User: The target is a protein-glutamate methylesterase/protein-glutamine glutaminase from Myxococcota: MTRDRDIRVVVVDDSAFNRQTITSMLSGVGGVAVVGRAGDGNEGLRLALEREPDVITLDLEMPRMDGFTFLRILMRRRPTPVIVISSHARQENVFKALELGALDFIAKPTVTLSPELRAIEAELVDKVLRIGRLQRVSLTERVRPPEPAEPAADRAAPAAAEPDAPLRVACIGASTGGPPALKQVLGALPAGLPIAVLVSQHMPAGFTAAFAERLDAACALDVREARSGDRVRAGRVLVAPGGASLAVERNPDGGVRVRVEAVDDTERAWGRAPRYLPSIDRMMQTAAAVVGGDVLGIVLTGMGDDGADGVRAIRRAGGATVAEAQETAVIFGMPEEAIRTGAVDEVLPLSRIADRIVRHARARR

The starting minibinder is: MDWDEDELREALRFVRRWLKKLKERGRSENFKENLEIFEDLAEDMSEFFSKNGVDRDIKEAFEELLRKIREVKEEFERRR

Structure prediction before any mutation:
């Protein structure tokens, strides 16, 4: 580092107990300093502008909903990484906050704060440490709606897929910064695109149904949270459920489907528990094994190295691989690890990835 | 960005409170910058109103807030 410089955090939460608990968790960590505490959005904004923190934690359980106005102003004036803390009962607020420029979120269990302290502490500390060292990316671009994809001068009605055309599949993995990135990429895909899309976004159980609904509203393709047995077919986007993973399988009739795997089943299949769920590696490895060379693997923004083994598997199967470029990745962690494998064919800024998917869908053999 | 009516009401209260605190601090070196923040947010809301219907009471509260912002701006300019 600049290992002598603490990551400076402002904590925004209207509960004095929560503010103190979050402060205690962060103060026990070397390299982190809480430089401000706020009980409402007005005070949070003042501290953010005066103290210039590296990271802000924002509790969306605040009854007066100051958090959205806080985010709108903050992201215009002094874009700062914001980690949202929210319960399952308020999950639609999480996605609104992400649209307003929040970087990531932490889900609180519905149980008492004592169990939340243990579960939240490890995740909170990890995200603050990794996010607090980011170089700033233009966070305001992430609040804009994605531009609709323009059909590439296609004046004829989209033809049905050729009767014997191979199933083309894109597998997209993301973590921190992923939800807005996915909305931008998928929202730019044209109607009638002859490709199936599988998505693994690191996300807690219980949040992915609402995420899929928000993507569906923004996309020309049909987007849904995957269920076991769902067919992998052109024009469909399947979102892996949080808390589980997707595996791709061949049907007895020769078609392709997904299975939703519980954590224990994934351990049995691969000999270890995945570090993050849904596992990007598991989705990509099984897609490569079942679909082969017609897979396009894409690794977007996120922390860690999930997807690195997945892109290796796709390349070995003859598929194509893409990693998001550093200039657009909110966290150039997973894309960098994927690139380091030597198995990534192209490194693309986020704005070019939808077009790459279209080229894969329309490639002739 | 989309607004809903609860967000609009909350934003109006937020700006009203912030503007009050800004007046209490007087001629701070960041007074102009804070006023620009309010004007930018008001532009976003005005743009939303031009494309969407909203409750009359929200629109009236917004117009009152705009008048208040202009009054504070004029007071700042007089004290220069």
């Amino acid at each position: 580092m600049t290992r002598d410089r603490d990551i400076r955090v402002v904590v925004v939460d209207d509960s004095a107990f929560n503010r103190q608990t979050i402060t205690s968790m962060l103060s026990g960590v070397g390299g982190v300093a809480v430089v401000g505490r706020a009980g409402d959005g007005n005070e949070g904004l003042r501290l953010a502008l005066e103290r210039e923190p590296d990271v802000i934690t924002l509790d969306l359980e605040m009854p007066r909903m100051d958090g959205f106005t806080f985010l709108r102003i903050l992201m215009r004036r002094r874009p700062t990484p914001v980690i949202v803390i929210s319960s399952h009962a308020r999950q639609e607020n999480v996605f609104k906050a992400l649209e307003l420029g929040a970087l990531d979120f932490i889900a609180k269990p519905t149980v008492t704060l004592s169990p939340e302290l243990r579960a939240i502490e490890a995740e909170l500390v990890d995200k603050v440490l990794r996010i607090g060292r980011l170089q700033r990316v233009s966070l305001t671009e992430r609040v804009r709606p994605p531009e609709p994809a323009e059909p590439a001068a296609d004046r004829a009605a989209p033809a049905a897929a050729e009767p014997d055309a191979p199933l083309r599949v894109a597998c997209i993995g993301a973590s921190t910064g992923g939800p807005p990135a996915l909305k931008q990429v998928l929202g730019a895909l044209p109607a009638g695109l002859p490709i199936a899309v599988l998505v693994s976004q690191h996300m807690p159980a219980g949040f992915t149904a609402a995420f899929a609904e928000r993507l569906d509203a923004a996309c020309a393709l049909d987007v849904r949270e995957a269920r076991s047995g769902d067919r992998v077919r052109a024009g469909r986007v399947l979102v892996a459920p949080g808390g589980a993973s997707l595996a791709v399988e061949r049907n007895p009739d020769g078609g392709v489907r997904v299975r939703v795997e519980a954590v224990d089943d994934t351990e049995r299949a691969w000999g270890r528990a995945p570090r993050y769920l849904p596992s990007i590696d598991r989705m990509m490895q099984t897609a490569a094994a079942v679909v082969g060379g017609d897979v396009l693997g894409i690794v977007l923004t996120g922390m860690g190295d999930d997807g690195a083994d997945g892109v290796r598997a796709i390349r070995r199967a003859g598929g194509a691989t893409v990693a998001e470029a550093q200039e657009t990745a909110v966290i150039f962690g997973m894309p960098e690890e994927a690139i380091r494998t030597g198995a990534v064919d192209e490194v693309l800024p986020l704005s070019r990835i939808a077009d790459r998917i279209v080229r894969h869908a329309r490639a002739r053999r | 960005m989309d607004w809903d009516e609860d967000e609009l009401r909350e934003a109006l209260r937020f700006v009203r409170r912030w503007l009050k605190k800004l007046k209490e601090r007087g001629r701070s070196e960041n007074f102009k910058e804070n006023l620009e923040i309010f004007e930018d947010l008001a532009e976003d809301m005005s743009e939303f109103f031009s494309k969407n219907g909203v409750d009359r009471d929200i629109k009236e509260a917004f117009e009152e807030l705009l008048r208040k912002i202009r009054e504070v701006k004029e007071e700042f300019e007089r004290r220069r």

Where do they meet?

Model: On a mostly helical target surface, where hydrophobic Leu45, Leu49, Phe70 and Ile73 lie among charged residues such as Arg46, Asp66, Arg72, Arg76 and Arg77. Every structure and binding outcome here is computed, not measured.

User: The first round mutates the binder's first helix: glutamate 7 to aspartate, phenylalanine 14 to valine and arginine 17 to methionine. Glu7 pairs with target Arg72 and Lys96, Arg17 with Asp66, and Phe14 nestles among Leu45, Phe70 and Ile73. What happens?

Model: The trio is predicted to diminish binding sharply, leaving no reliable placement. Valine probably underfills the ring's space, and methionine cannot form a salt bridge.

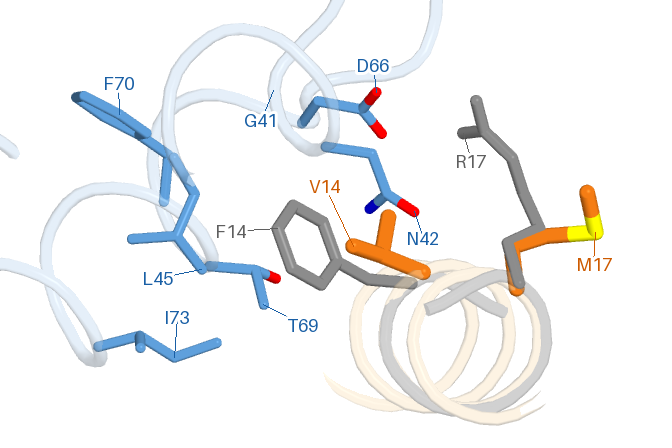
Phenylalanine 14 to valine and arginine 17 to methionine, overlaid on the earlier pose near target Leu45, Asp66 and Ile73, with old side chains gray, new ones orange and target residues blue. Throughout, dashed lines are the polar contacts of just the one model drawn; some don't hold up in repeat predictions, and the text doesn't count them.

User: What about alanine 11 to proline, arginine 25 to tyrosine and isoleucine 37 to valine? Ala11 grazes target Thr69, Arg25 brushes Arg46 and Glu50, and Ile37 rests against Ile73 and Arg77.

Model: Predicted binding falls steeply, and the arrangement becomes uncertain. Proline may disrupt the first helix, though the mutations aren't tested separately.

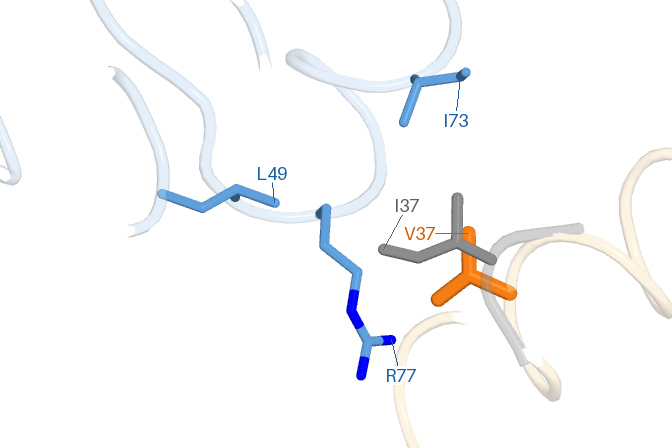
Isoleucine 37 to valine, overlaid on the earlier pose beside target Leu49, Ile73 and Arg77.

User: And glutamate 7 to aspartate, glutamate 10 to asparagine and arginine 25 to glutamate? Glu7 and Arg25 sit as before; Glu10 touches target Met65, hydrogen-bonds to Thr69 and lies near the like-charged Asp66.

Model: Binding is predicted to stay about level, so the starting design stands. Asp7 keeps both salt bridges, Asn10 keeps only Met65, and Glu25 has no lasting partner. Relieved repulsion may offset lost contacts.

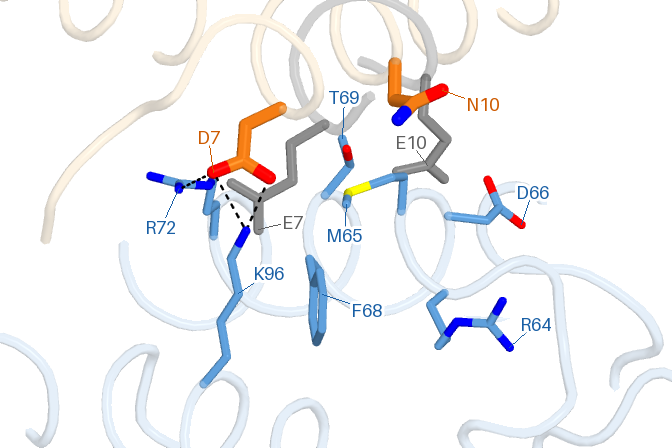
Glutamate 7 to aspartate and glutamate 10 to asparagine, with target Met65, Arg72 and Lys96.

User: Next come glutamate 10 to phenylalanine, phenylalanine 14 to glutamine and glutamate 36 to glutamine. Glu10 borders target Met65, Phe14 covers the hydrophobic patch, and Glu36 pairs with Arg77.

Model: These are predicted to diminish binding greatly, with no dependable docking. Polar glutamine probably suits the patch poorly, and Glu36's charge pairing is gone.

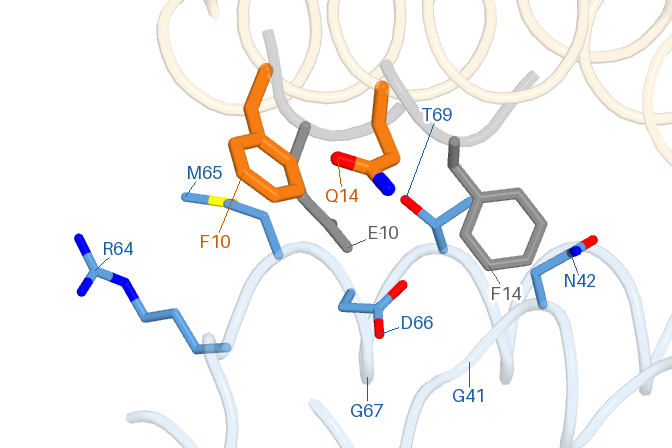
Phenylalanine 14 to glutamine and glutamate 10 to phenylalanine, near target Asn42, Met65 and Asp66.

User: How about methionine 1 to phenylalanine, arginine 17 to glutamate and glutamate 33 to isoleucine? Met1 leans on target Leu100, Arg17 pairs with Asp66, and Glu33 skims Arg77.

Model: Expected binding drops heavily, and no clear complex emerges. Reversing the charge opposite Asp66 plausibly turns attraction into repulsion.

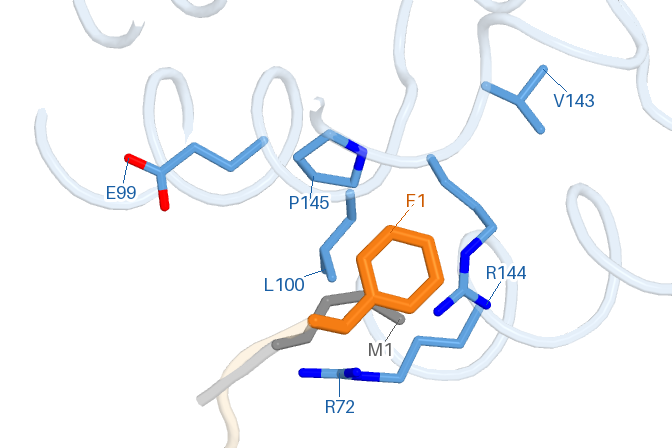
Methionine 1 to phenylalanine, near target Arg72, Glu99 and Leu100.

User: Then methionine 1 to leucine, valine 15 to leucine and leucine 41 to valine? Met1 meets target Leu100, Val15 has no regular partner, and Leu41, on the second helix, contacts Ile73.

Model: This round is predicted to boost binding greatly and becomes the best design so far. The binder shifts: Val41 lightly touches target Leu45, Leu49, Ile73 and Arg77, while neither new leucine holds a steady target contact. Binder Lys21 gains a hydrogen bond to Asn42, Asn34 reaches Arg46, and Glu10 moves away from Asp66. Smaller valine may let the helices settle better, but no mutation can be credited alone.

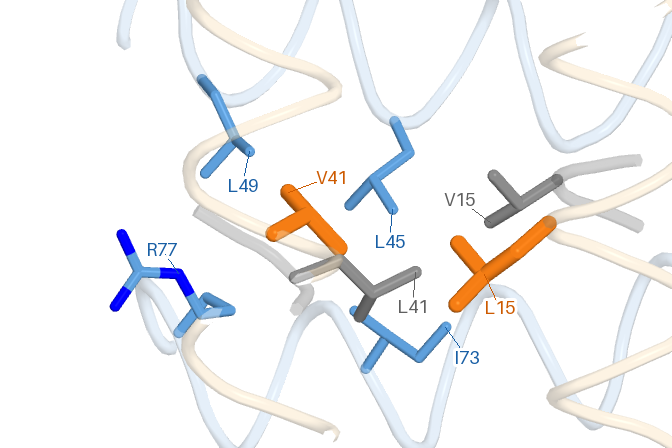
Leucine 41 to valine and valine 15 to leucine, with the old binder overlaid on the new pose near target Leu45, Leu49 and Ile73.

User: From that design, what of glutamate 10 to glutamine, phenylalanine 14 to tryptophan and aspartate 40 to serine? Glu10 touches target Met65, Phe14 still covers its patch, and binder Asp40 grazes Arg77.

Model: The combination is predicted to diminish binding severely, and its placement is doubtful. Tryptophan may not fit a space that suits phenylalanine.

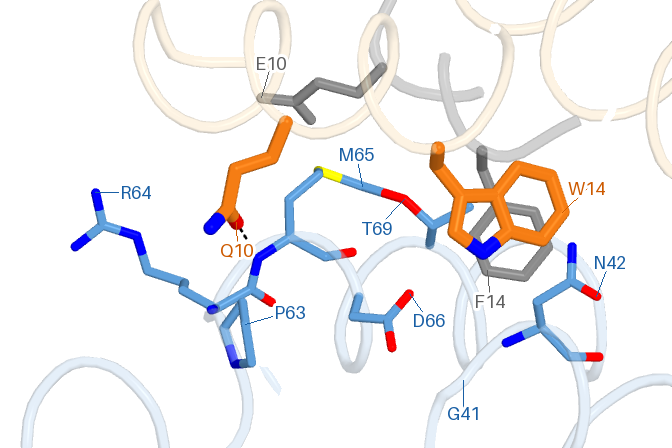
Phenylalanine 14 to tryptophan and glutamate 10 to glutamine, near target Asn42, Met65 and Thr69.

User: Consider glutamate 7 to aspartate, tryptophan 18 to phenylalanine and arginine 25 to glutamate. Glu7 pairs with target Arg72 and Lys96, Trp18 lies against Asn42, Leu45 and Arg46, and Arg25 has no stable partner.

Model: Computed binding is much weaker. Asp7 keeps its salt bridges and Glu25 stays unengaged, but Phe18 retains only Asn42, without Trp18's hydrogen bond, and the binder shifts. The smaller ring is the likeliest cause, since the other two mutations appeared in the neutral third round, albeit on the starting design.

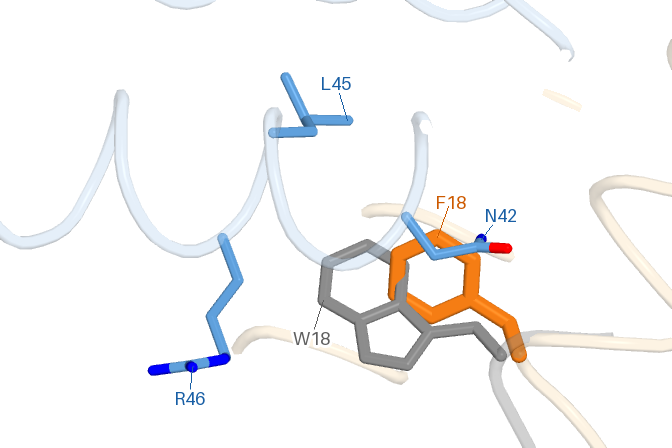
Tryptophan 18 to phenylalanine, with target Asn42, Leu45 and Arg46.

User: And tryptophan 3 to phenylalanine, alanine 11 to glutamate and aspartate 40 to glutamate? Trp3 rests on target Arg72, while Ala11 and Asp40 just reach Thr69 and Arg77, respectively.

Model: They are predicted to diminish binding substantially, without a trustworthy arrangement. Glutamate may crowd a charge into the tight space beside Thr69.

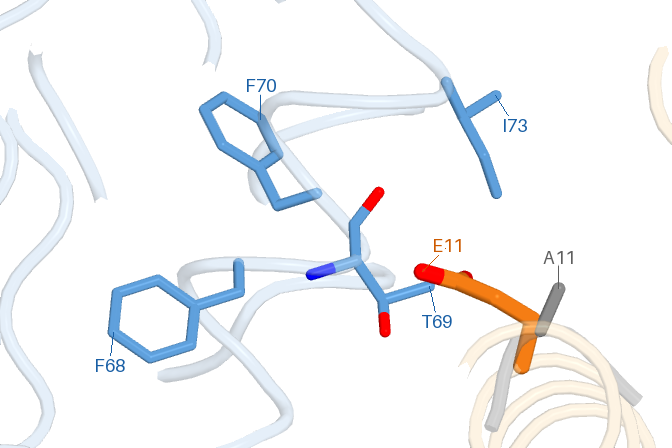
Alanine 11 to glutamate, overlaid on the earlier pose near target Thr69, Phe70 and Ile73.

User: What follows from aspartate 2 to tyrosine, asparagine 30 to isoleucine and methionine 45 to tyrosine? Loop residues Asp2 and Asn30 brush target Arg72 and Arg46, respectively, and Met45 presses on Ile73.

Model: A large predicted loss of binding, with the position unresolved. A rigid ring may fit against Ile73 less readily than flexible methionine.

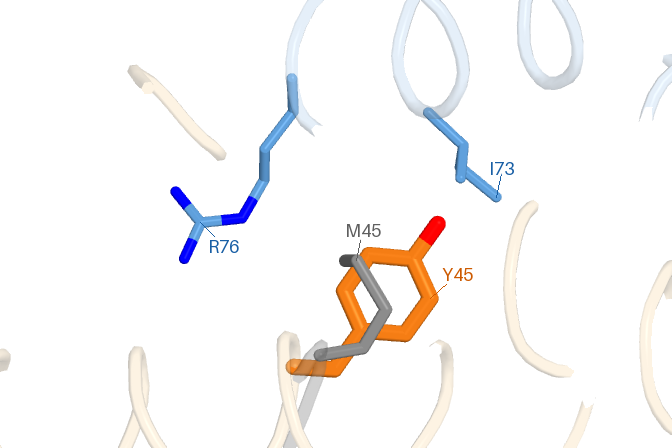
Methionine 45 to tyrosine, overlaid on the earlier pose beside target Ile73 and Arg76.

User: Now take glutamate 10 to leucine, isoleucine 37 to lysine and valine 41 to arginine. Glu10 meets target Met65, Ile37 now lies on Leu49 and Glu50, and Val41 skims the hydrophobic patch.

Model: The set is predicted to diminish binding drastically and yields no convincing complex. Long, positive side chains probably clash with a hydrophobic surface flanked by target arginines.

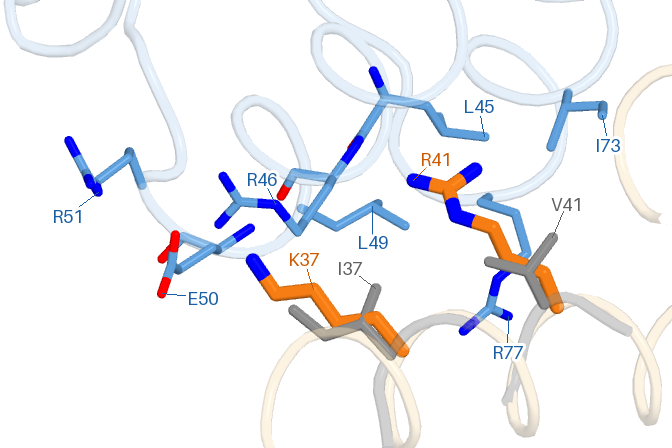
Valine 41 to arginine and isoleucine 37 to lysine, overlaid on the earlier pose near target Arg46, Leu49 and Arg77.

User: What about phenylalanine 14 to leucine, tryptophan 18 to tyrosine and aspartate 44 to glutamine? The rings share target Asn42 and Leu45, and Asp44 pairs with Arg76.

Model: Modelled binding plunges, and the docking is unreliable. Shrinking both aromatics likely loosens the packing, while glutamine forfeits the salt bridge.

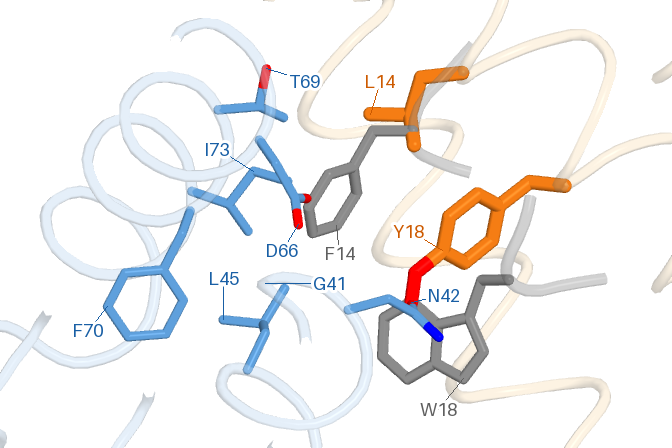
Phenylalanine 14 to leucine and tryptophan 18 to tyrosine, near target Asn42, Leu45 and Ile73.

User: And glutamate 7 to glutamine, glutamate 10 to aspartate and phenylalanine 48 to isoleucine? Glu7 pairs with target Arg72 and Lys96, Glu10 contacts Met65, and Phe48 leans on Arg76.

Model: Together they are predicted to boost binding, making this the best design so far. Gln7 hydrogen-bonds to Arg72, Asp10 only grazes Thr69, and Ile48 stays against Arg76. That arginine gains a salt bridge from binder Glu47 and a backbone hydrogen bond with Asp44. Smaller isoleucine may make room for these, though its contribution isn't isolated.

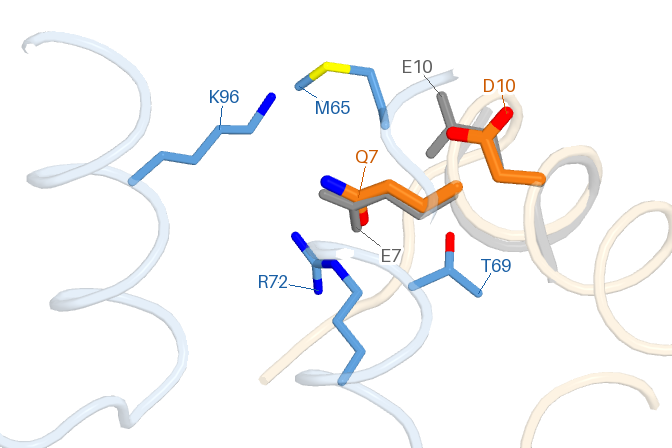
Glutamate 7 to glutamine and glutamate 10 to aspartate, with target Met65, Thr69, Arg72 and Lys96.

User: Building on that, how do leucine 1 to alanine, phenylalanine 14 to tyrosine and glutamate 47 to methionine fare? Leu1 brushes target Arg72 and Leu100, Phe14 occupies its patch, and Glu47 pairs with Arg76.

Model: They are predicted to diminish binding markedly, with no credible placement. Tyrosine's hydroxyl may be awkward to bury, and methionine cannot balance Arg76's charge.

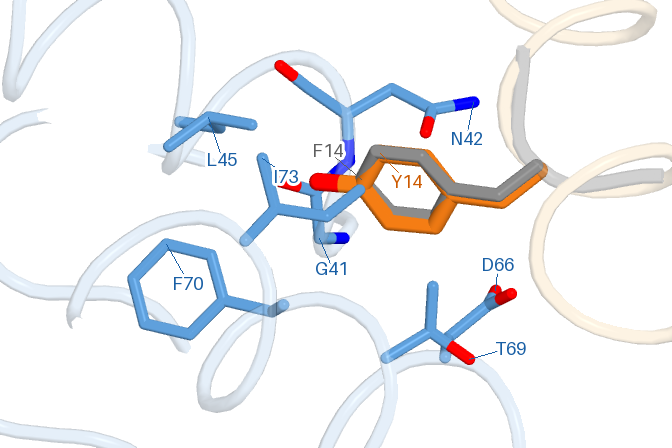
Tyrosine replacing phenylalanine 14, among target Leu45, Phe70 and Ile73.

User: Then asparagine 34 to aspartate, isoleucine 37 to arginine and methionine 45 to alanine? Asn34 touches target Arg46, Ile37 spans Arg46, Leu49 and Glu50, and Met45 contacts Ile73.

Model: Predicted binding is far weaker. Asp34 gains a salt bridge to Arg46, but Arg37 keeps only Leu49 and Glu50, Ala45 loses Ile73, and binder Lys21 loses its hydrogen bond to Asn42. Lost packing seems to outweigh the new charge pair.

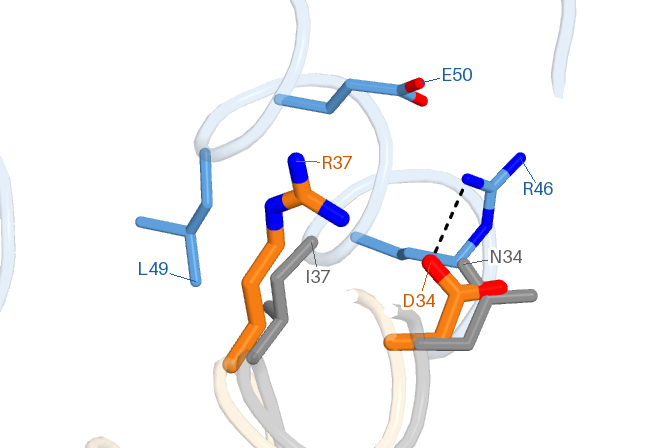
Isoleucine 37 to arginine and asparagine 34 to aspartate, with target Arg46, Leu49 and Glu50.

User: And aspartate 2 to asparagine, aspartate 10 to valine and phenylalanine 14 to threonine? Asp2 has a backbone hydrogen bond with target Arg72, Asp10 skims Thr69, and Phe14 covers the patch.

Model: This is predicted to diminish binding strongly, leaving the complex ill-defined. Small, polar threonine probably cannot replace the ring's broad contact.

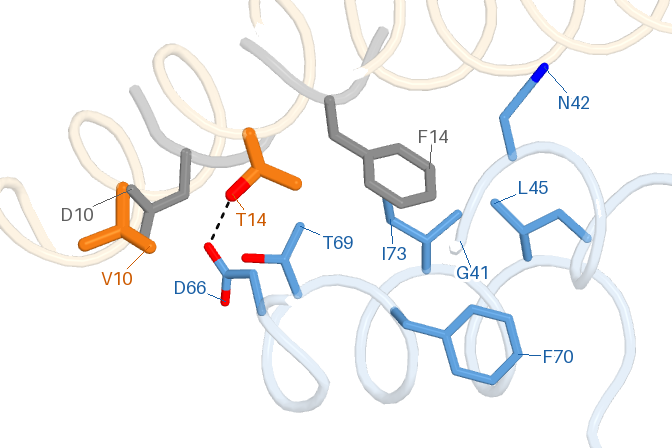
Phenylalanine 14 to threonine and aspartate 10 to valine, near target Leu45, Thr69 and Ile73.

User: Which design comes out best overall?

Model: The one from round thirteen, carrying Leu1, Gln7, Asp10, Leu15, Val41 and Ile48. Its interface is confidently modelled, and it is predicted to bind far better than the start: LDWDEDQLRDALRFLRRWLKKLKERGRSENFKENLEIFEDVAEDMSEIFSKNGVDRDIKEAFEELLRKIREVKEEFERRR

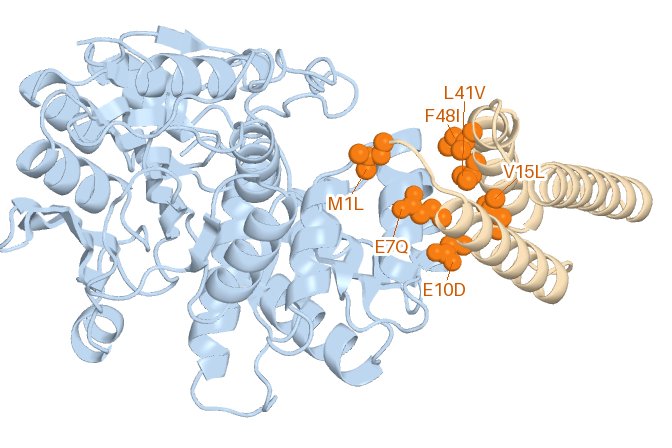
The final complex, with the target pale blue, the binder pale orange and side chains that differ from the start as orange spheres.

User: So what does this target want from a binder?

Model: The predictions favor a hydrophobic center: binder Phe14 against target Leu45, Phe70 and Ile73, with Trp18 over Asn42, Leu45 and Arg46. Every round replacing either ring fares much worse, though other mutations always come along. On the second helix, they favor nonpolar Ile37 against target Leu49, Met45 against Ile73 and compact Val41 between them.

Around that center, they favor complementary polar groups: binder Arg17 and Lys21 facing target Asp66 and Asp40, binder Asp44 and Glu47 facing Arg76, and Gln7 hydrogen-bonding to Arg72, where Trp3 also rests. Binder positions 7 and 10 allow some polar variation.

They argue against resizing the central rings, proline or glutamate at position 11, positive charges at 37 or 41, an acid at 17, and trading hydrophobic packing for an extra salt bridge.